The target is a DUF306 domain-containing protein from Nonlabens.

Target sequence: MKTFVSIFLVGFLLISLNSCDETRQVLNTGSRVELNGSYNVTQLNGTTVNNNQTINFNGLGKTVSGNAGCNTYNASFTIETYQLTIGDVALTRKSCPDMKAENDFLAALDKVTSYQKTDGTLNLLDANNNIVIKAAAAN

Starting minibinder: SSEFDRLVKEVEAYAKEVEDLIDEMKELGNPKEIRELAKSILKLLKEYFKEAKKNGDKELLRMIIDNLEELINALEALIAKRKAELAAANQ

The predicted pose of the binder on its target:
């Protein structure tokens, strides 16, 4: 059985090796490709939610999209040494009876500056390293 | 379709080029950690390639090609930098 080395573990080693720009480009490509996937939001700011909110990273196409609760959203994203920058969010313009869940999700998404991915769990973190969104792989 | 077959062959060619660049990096003494990272990226892209072939997904094939090109460009730059370092060390 082959030992599988994750891109996340190798990336930590390269950061400690005083990496040059070209090394960071390889790391950023790998991180973005590894992020590719569909996720169901399970927590916002530490509180469990069940609002049919989704995050679909197209790591190969550099876009993120999903259901914010009422509206669908899309944006571009970039990764630089595990720092995640989500661009301007475009939304559909539906009205729903309860907009609070969507507003809470979008507010959390706006705070995101980095990520961690482990065992099918995606954590999106703010600038203080607090997990603002937790999501599970949607298979 | 003939376009699908062309995209499949292009992915295969780019994947081979990545493999060849990794081998060149080993010969030149580029660090093992970066070579293993490149291999891991290639492995992930090959998994998506299998999915794209199974589903007839030309758009996914085009995205895989774009990402292989990005990787190739980064590896070529690392090789060029390493060659310059070795040339400077011989001064």
């Amino acid at each position: 059985m082959k030992t599988f080395v994750s891109i996340f573990l190798v990336g930590f080693l390269l950061i400690s090796l005083n990496s040059c720009d070209e090394t960071r480009q390889v790391l950023n490509t790998g991180s973005r490709v590894e992020l590719n996937g569909s996720y169901n939001v399970t927590q916002l700011n530490g509180t469990t939610v069940n609002n049919n909110q989704t995050i679909n990273f197209n790591g190969l196409g550099k876009t993120v999209s999903g259901n914010a609760g009422c509206n669908t959203y899309n944006a571009s994203f970039t990764i630089e040494t595990y720092q995640l920058t989500i661009g301007d969010v475009a939304l559909t313009r539906k009205s729903c009876p309860d907009m609070k869940a969507e507003n809470d999700f979008l507010a959390a998404l706006d705070k995101v500056t980095s990520y961690q991915k482990t065992d099918g769990t995606l954590n999106l973190l703010d600038a203080n390293n607090n997990i603002v969104i937790k999501a599970a792989a949607a298979n | 379709s003939s376009e699908f077959d062309r995209l499949v062959k292009e992915v295969e060619a780019y994947a081979k080029e990545v493999e060849d660049l990794i081998d060149e990096m080993k010969e030149l003494g580029n660090p093992k950690e970066i070579r293993e990272l490149a291999k891991s990226i290639l492995k992930l892209l090959k998994e998506y390639f299998k999915e794209a072939k199974k589903n007839g997904d030309k758009e996914l094939l085009r995205m895989i090609i774009d990402n292989l090109e990005e990787l190739i460009n980064a590896l070529e730059a690392l090789i060029a930098k390493r060659k310059a370092e070795l040339a400077a060390a011989n001064q």

All structures and effects on binding described here were predicted by computation, not measured.

The first variant made two swaps in the binder, E33I and E70D. E33 had rested on the target's L14 and L17, while E70 had hydrogen-bonded to target T29 and formed salt bridges with R32 and K62. The variant underperformed the starting design in silico, leaving that design as the reference. I33 found no steady partner, and binder I34 lost target L14 and V26. D70 kept the charge but only grazed its three partners, probably because aspartate is one carbon shorter.

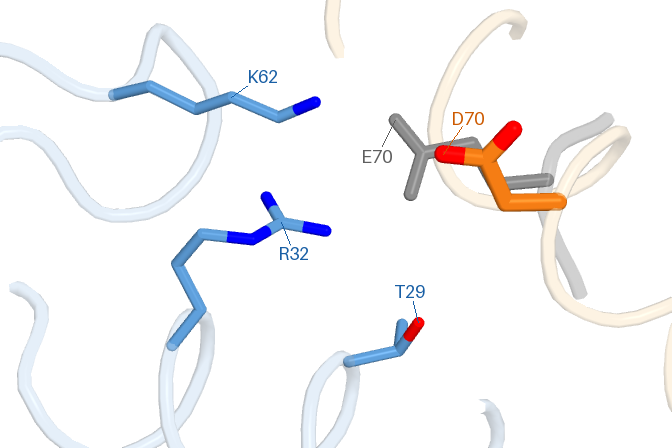
E70D beside target T29, R32 and K62, with the old side chain gray, the new one orange and target residues blue. Throughout, dashed lines are the polar contacts of just the one model drawn; only those that persist from model to model count as bonds in the text.

I34V and L71A came next. I34 had packed against target L14, T23 and V26, and L71 had brushed V26. In the prediction this pair came out far behind. V34 only skimmed target T23 and A71 had no lasting contact, suggesting that the two smaller side chains left this largely nonpolar patch underfilled.

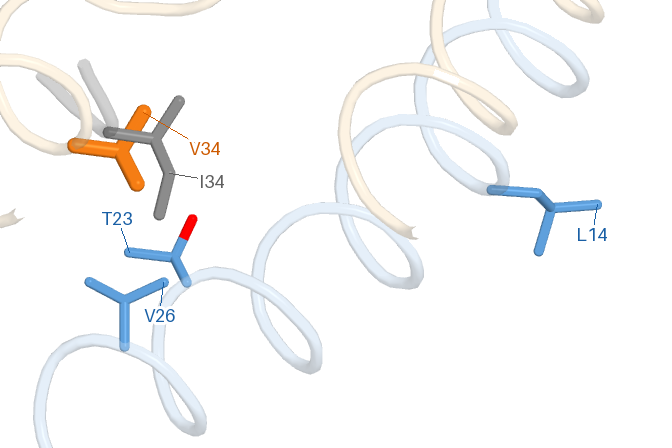
I34V with target L14, T23 and V26.

Another variant combined S40M, A77N and L78F. S40 had lain at the edge of target V5 and I7, and both A77 and L78 had sat against target E22. It underperformed in silico. Yet M40 packed against target S6, N77 hydrogen-bonded to Q25, and F78 covered E22, T23 and V26, so the contacts did not explain the loss.

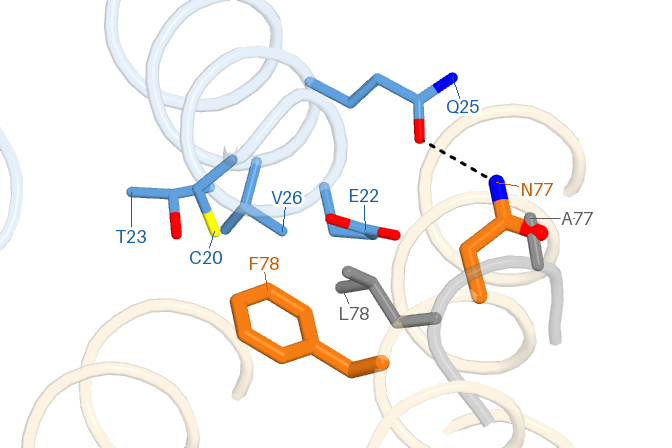
L78F and A77N with target E22, T23, Q25 and V26.

Y48W, N67R and E70R were tried together. Y48 had packed against target V33, N36 and L60 and hydrogen-bonded to N36. N67 had bonded to target R32 and the L60 backbone, next to the salt bridges of E70. The variant came out far behind in the prediction, and the binder could not be placed reliably. Two arginines facing the target's R32 and K62 would plausibly be repelled, though the bulkier tryptophan may also have contributed.

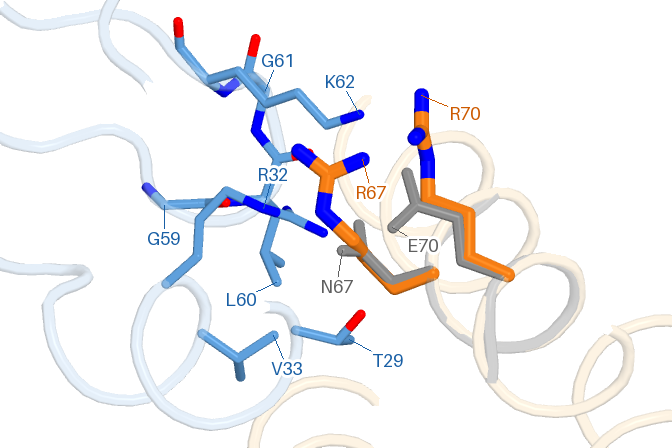
N67R and E70R, laid onto the reference pose, near target T29, R32, L60 and K62.

M63E was paired with E76K. M63 had leaned on target L60, whereas E76 had no steady contact. This variant outperformed the reference in silico and replaced it, so both swaps were carried forward. E63 still packed against target L60, added G61 and hydrogen-bonded to N58, while binder L71 settled onto target V26. Glutamate can pack with its stem and accept a hydrogen bond at its tip, which may suit this partly polar site. K76 stayed clear of the target, but an indirect effect could not be excluded.

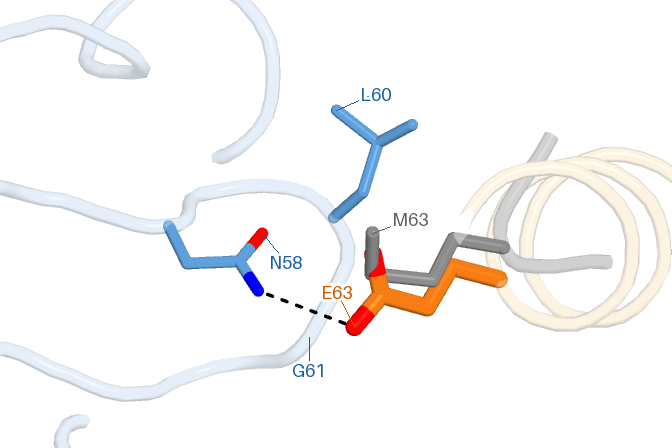
M63E with target N58, L60 and G61.

N30I and L78M then altered a binder loop residue with no regular partner and a leucine lying against target E22. The prediction put the variant about level with the reference, which was kept. I30 remained unengaged and M78 still met E22, although binder I34 lost target T23. One flexible nonpolar side chain apparently could stand in for another at 78.

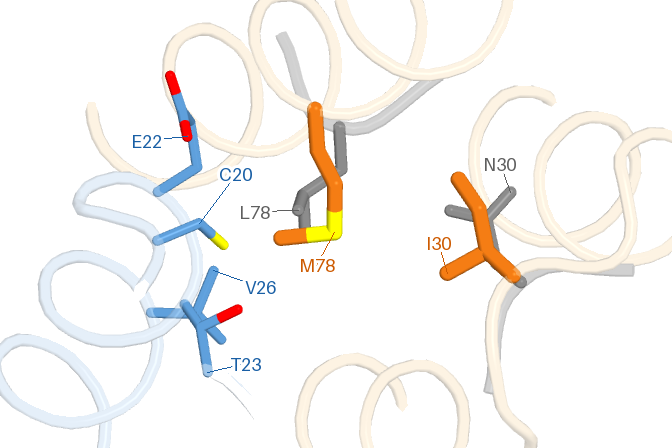
L78M and N30I, with target C20, E22, T23 and V26.

In the variant with F49L and L60W, the old phenylalanine had made no steady target contact, and the binder's L60 had just grazed the target's own L60. Again the result in silico was roughly a tie, and neither swap was retained. W60 packed against target L60, L49 stayed out of the interface, and binder Y48 traded its hydrogen bond to target N36 for one to the V33 backbone. The gains and losses may have cancelled.

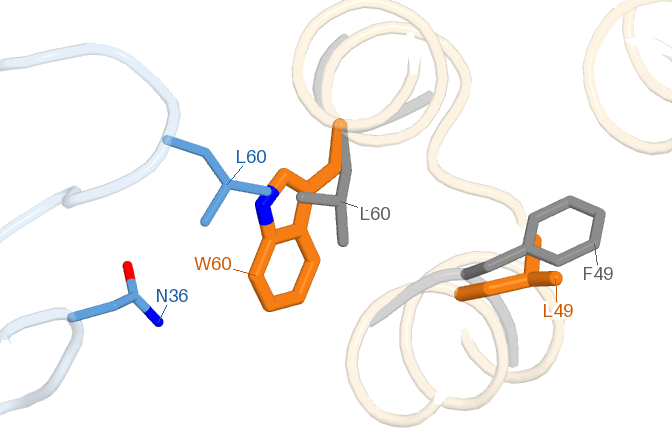
L60W and F49L, with target N36 and L60.

N30I and F49L were also combined, at two positions that had lacked steady target contacts. Together they came out behind in the prediction, although each had been part of a neutral pair. Neither new residue engaged the target, leaving no explanation in the contacts.

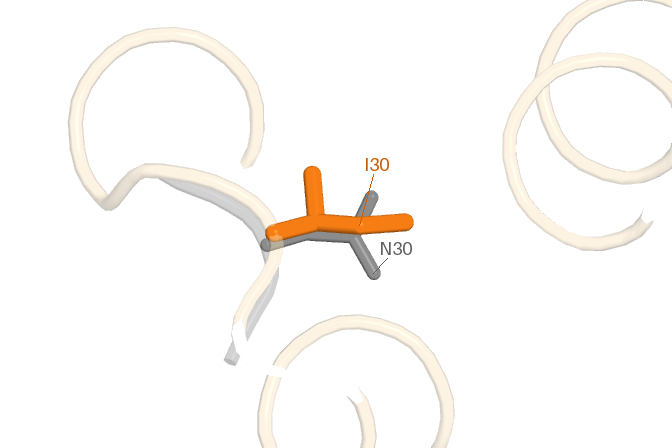
N30I, with no target residue near enough to draw.

The next swaps were K43V, E70G and A77L. K43 had sat near the like charge of target K2, E70 had held target T29, R32 and K62, and A77 had touched target E22. The variant underperformed in silico. V43 made no steady contact, L77 stayed on E22, and G70 merely brushed target Q25. Losing the salt bridges and putting glycine in a helix probably outweighed any relief of repulsion.

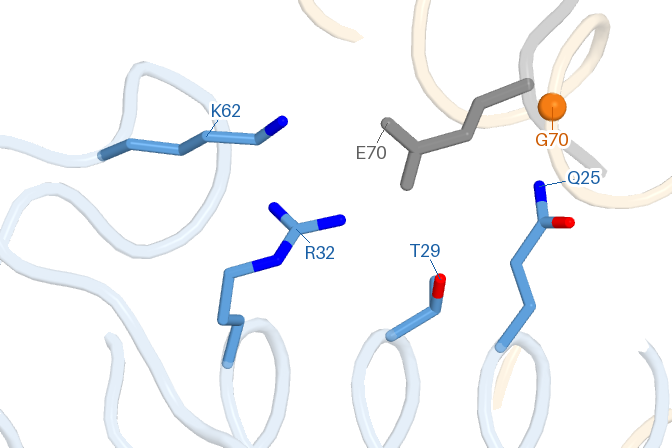
E70G with target Q25, T29, R32 and K62.

E70P, L71S and A74I all fell in the binder's third helix. Besides the polar network of E70, they affected the packing of L71 on target V26 and the light contact of A74 with target E22, Q25 and V26. The prediction left this variant far behind, with no dependable bound arrangement. Proline may have distorted the helix as well as removing the charge, and serine is a poor partner for valine.

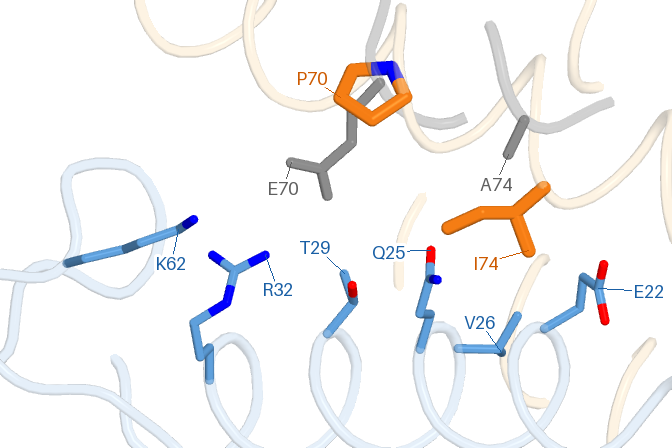
A74I and E70P with target E22, Q25, V26, T29, R32 and K62.

L37V, S40M and L60V followed. L37 had packed against target V26 and L27, while S40 and binder L60 had only skimmed target I7 and L60, respectively. The set underperformed in silico. V37 kept both partners, V60 stayed marginal, M40 reached target G30, and binder K81 gained a salt bridge to target E22. However, binder L45 lost target L60, and Y48 again switched its bond from target N36 to the V33 backbone. Valine's weaker helix preference may have mattered, but no single cause stood out.

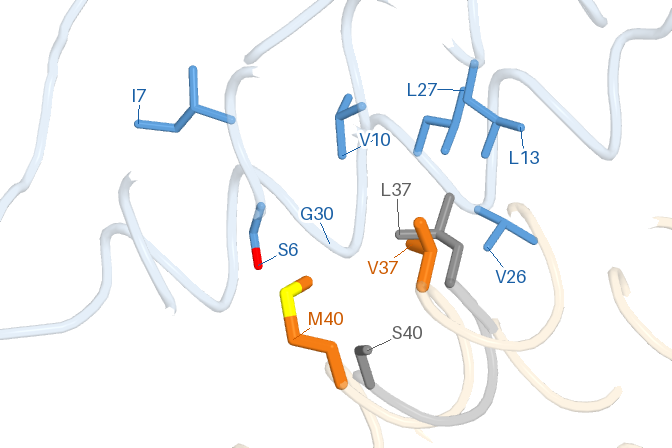
L37V and S40M with target I7, V26, L27 and G30.

L37F, L44M and Y48L changed the binder's second helix. L37 had contacted target V26 and L27, L44 had contacted F4, V33 and E34, and Y48 had packed on N36 and L60 while hydrogen-bonding to N36. This variant came out far behind in the prediction. F37 spread onto target I7, V10, L14 and G30, but M44 lost F4 and L48 kept only L60. Binder I41 and L71 also left target V26. Losing the tyrosine's ring and hydroxyl was a likely cost, and the larger F37 may have displaced its neighbors.

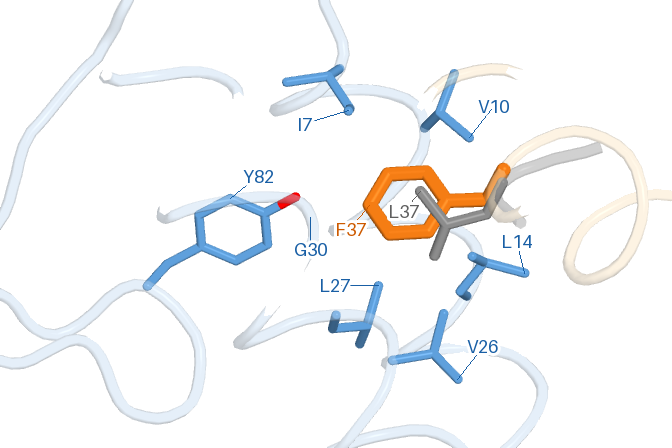
L37F with target I7, V10, L14, V26, L27 and G30.

L37P, E63M and L78I replaced the leucine on target V26 and L27, the glutamate at target N58, L60 and G61, and the leucine on target E22. In silico, the variant underperformed by a wide margin. P37 held only L27, M63 scarcely reached G61, and I78 stayed on E22. A proline within the helix and the lost bond to N58 were both plausible causes.

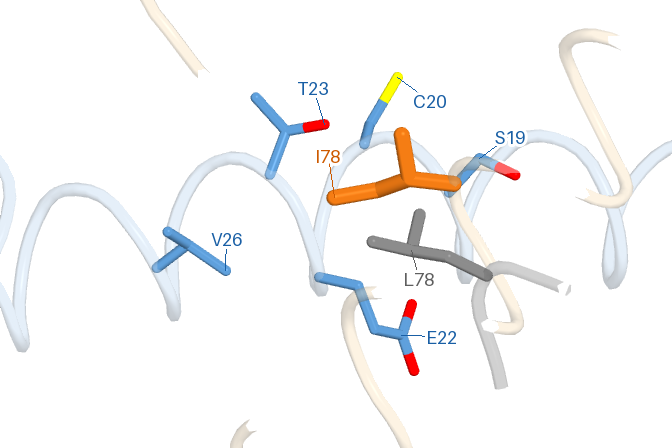
L78I with target S19, C20, E22, T23 and V26.

P31L, L44E and L60W were introduced together. P31 had no steady partner, L44 had packed against target F4, V33 and E34, and binder L60 had grazed target L60. The variant came out ahead in the prediction and became the reference, with all three swaps retained. L31 stayed off the target, W60 made only slight contact, and E44 touched just V33, which binder L45 lost. Binder Y48 now hydrogen-bonded to both the target's V33 backbone and N36. That double bond to the target may have helped, though no one swap could be credited.

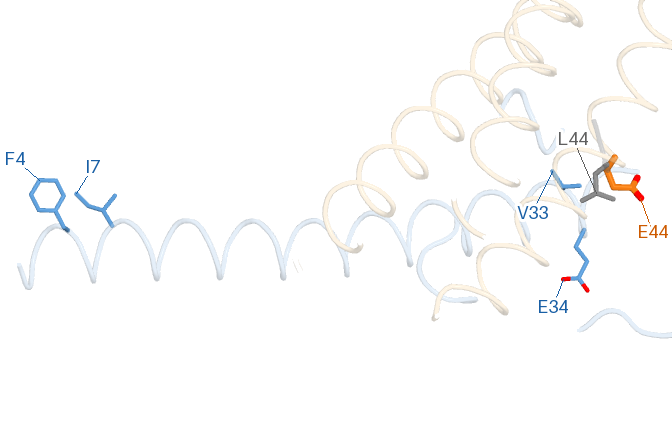
L44E with target F4, I7, V33 and E34.

E27K and E44L changed a binder residue with no steady contact and reverted the glutamate lying on target V33. This pair underperformed the new reference in silico. K27 remained unengaged, L44 packed on target V33 and E34, and binder L45 regained V33. Meanwhile, binder I41 lost target T29 and Y48 lost its hydrogen bond to target N36. Glutamate at 44 may have favored a better seating of the helix, although E27K could have shared the blame.

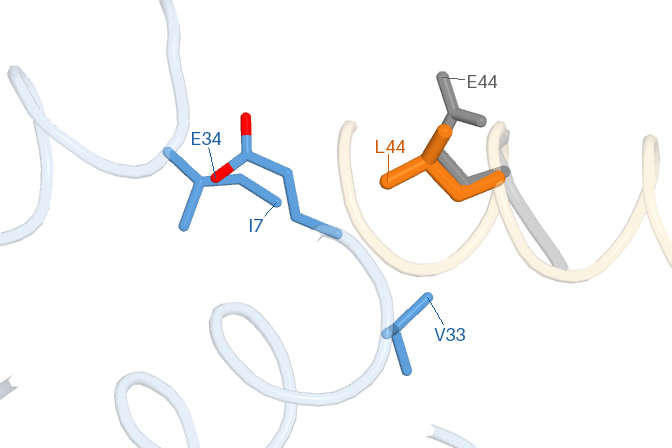
E44L with target I7, V33 and E34, the old binder laid onto the new pose.

I34M, E70N and L78F altered the contacts with target T23 and V26, with R32 and K62, and with E22, respectively. The prediction placed the variant behind. M34 kept its partners and binder W60 packed onto target L60, but F78 only brushed E22 and T23, and N70 made no steady contact. The missing salt bridges were the likeliest cause, since every variant that replaced E70 had lost ground, albeit always alongside other swaps.

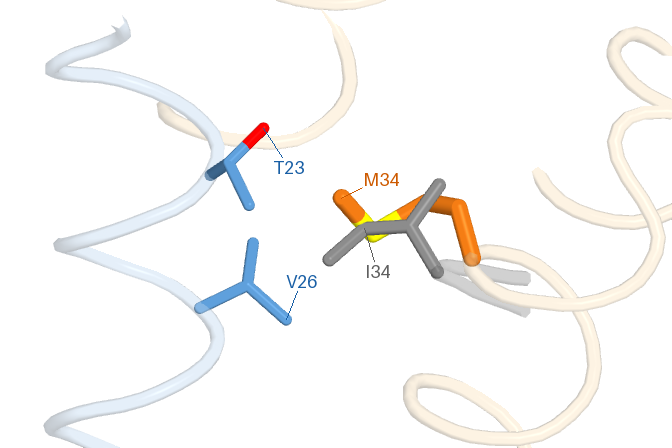
I34M with target T23 and V26.

I34L and A77M replaced the isoleucine on target T23 and V26 and the alanine on target E22. The variant performed about the same in silico, and the reference stood. L34 kept V26 but lost T23, and M77 stayed on E22. Leucine probably preserved enough nonpolar bulk, while the longer methionine found no new partner.

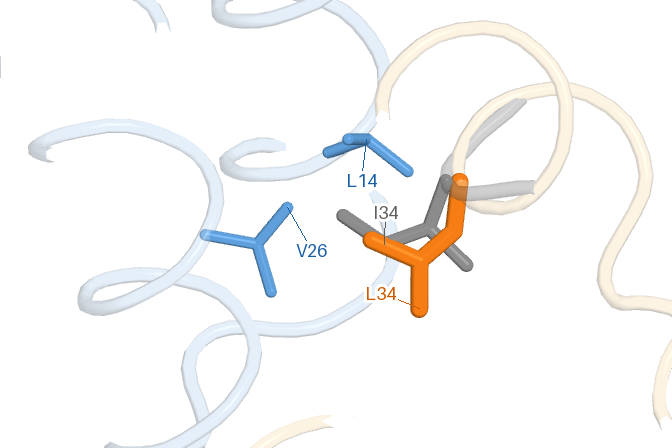
I34L with target L14 and V26, the old binder laid onto the new pose.

The best design overall therefore carried P31L, L44E, L60W, M63E and E76K. It far outperformed the starting design in silico, and its interface was predicted with confidence.

Final sequence: SSEFDRLVKEVEAYAKEVEDLIDEMKELGNLKEIRELAKSILKELKEYFKEAKKNGDKEWLREIIDNLEELINALKALIAKRKAELAAANQ

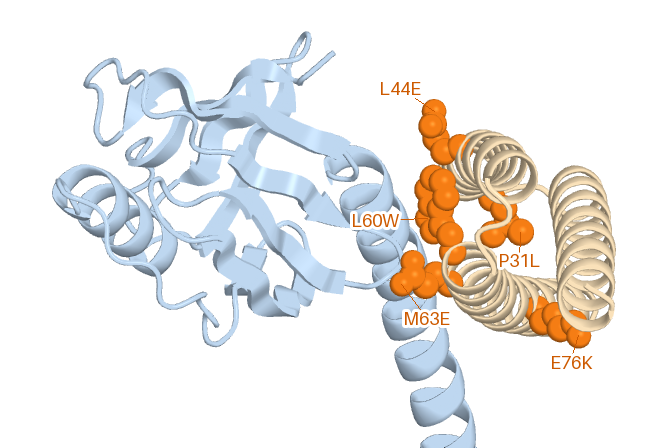
The final complex, with the target pale blue, the binder pale orange and side chains that differ from the start as orange spheres.

For this target, the predictions favor medium-sized aliphatic side chains at binder positions 34, 37, 41 and 71, gathered around target V26, with A77 and L78 against target E22. They favor tyrosine at 48 to pack on target V33, N36 and L60 and hydrogen-bond to N36 and the V33 backbone, flanked by L45 on target L60 and, more tentatively, E44 on V33. The polar side of the site appears to want glutamate at 63 for target N58, asparagine at 67 for R32 and the L60 backbone, and the full length and charge of glutamate at 70 for R32 and K62.

Although swaps were never tested singly, the predictions argue against positive charge facing target R32 and K62, proline or glycine in the contacting helices, and smaller side chains around target V26. Nor do they favor bulk for its own sake, since variants with phenylalanine at binder position 37 or 78 fell behind even when it reached more of the target.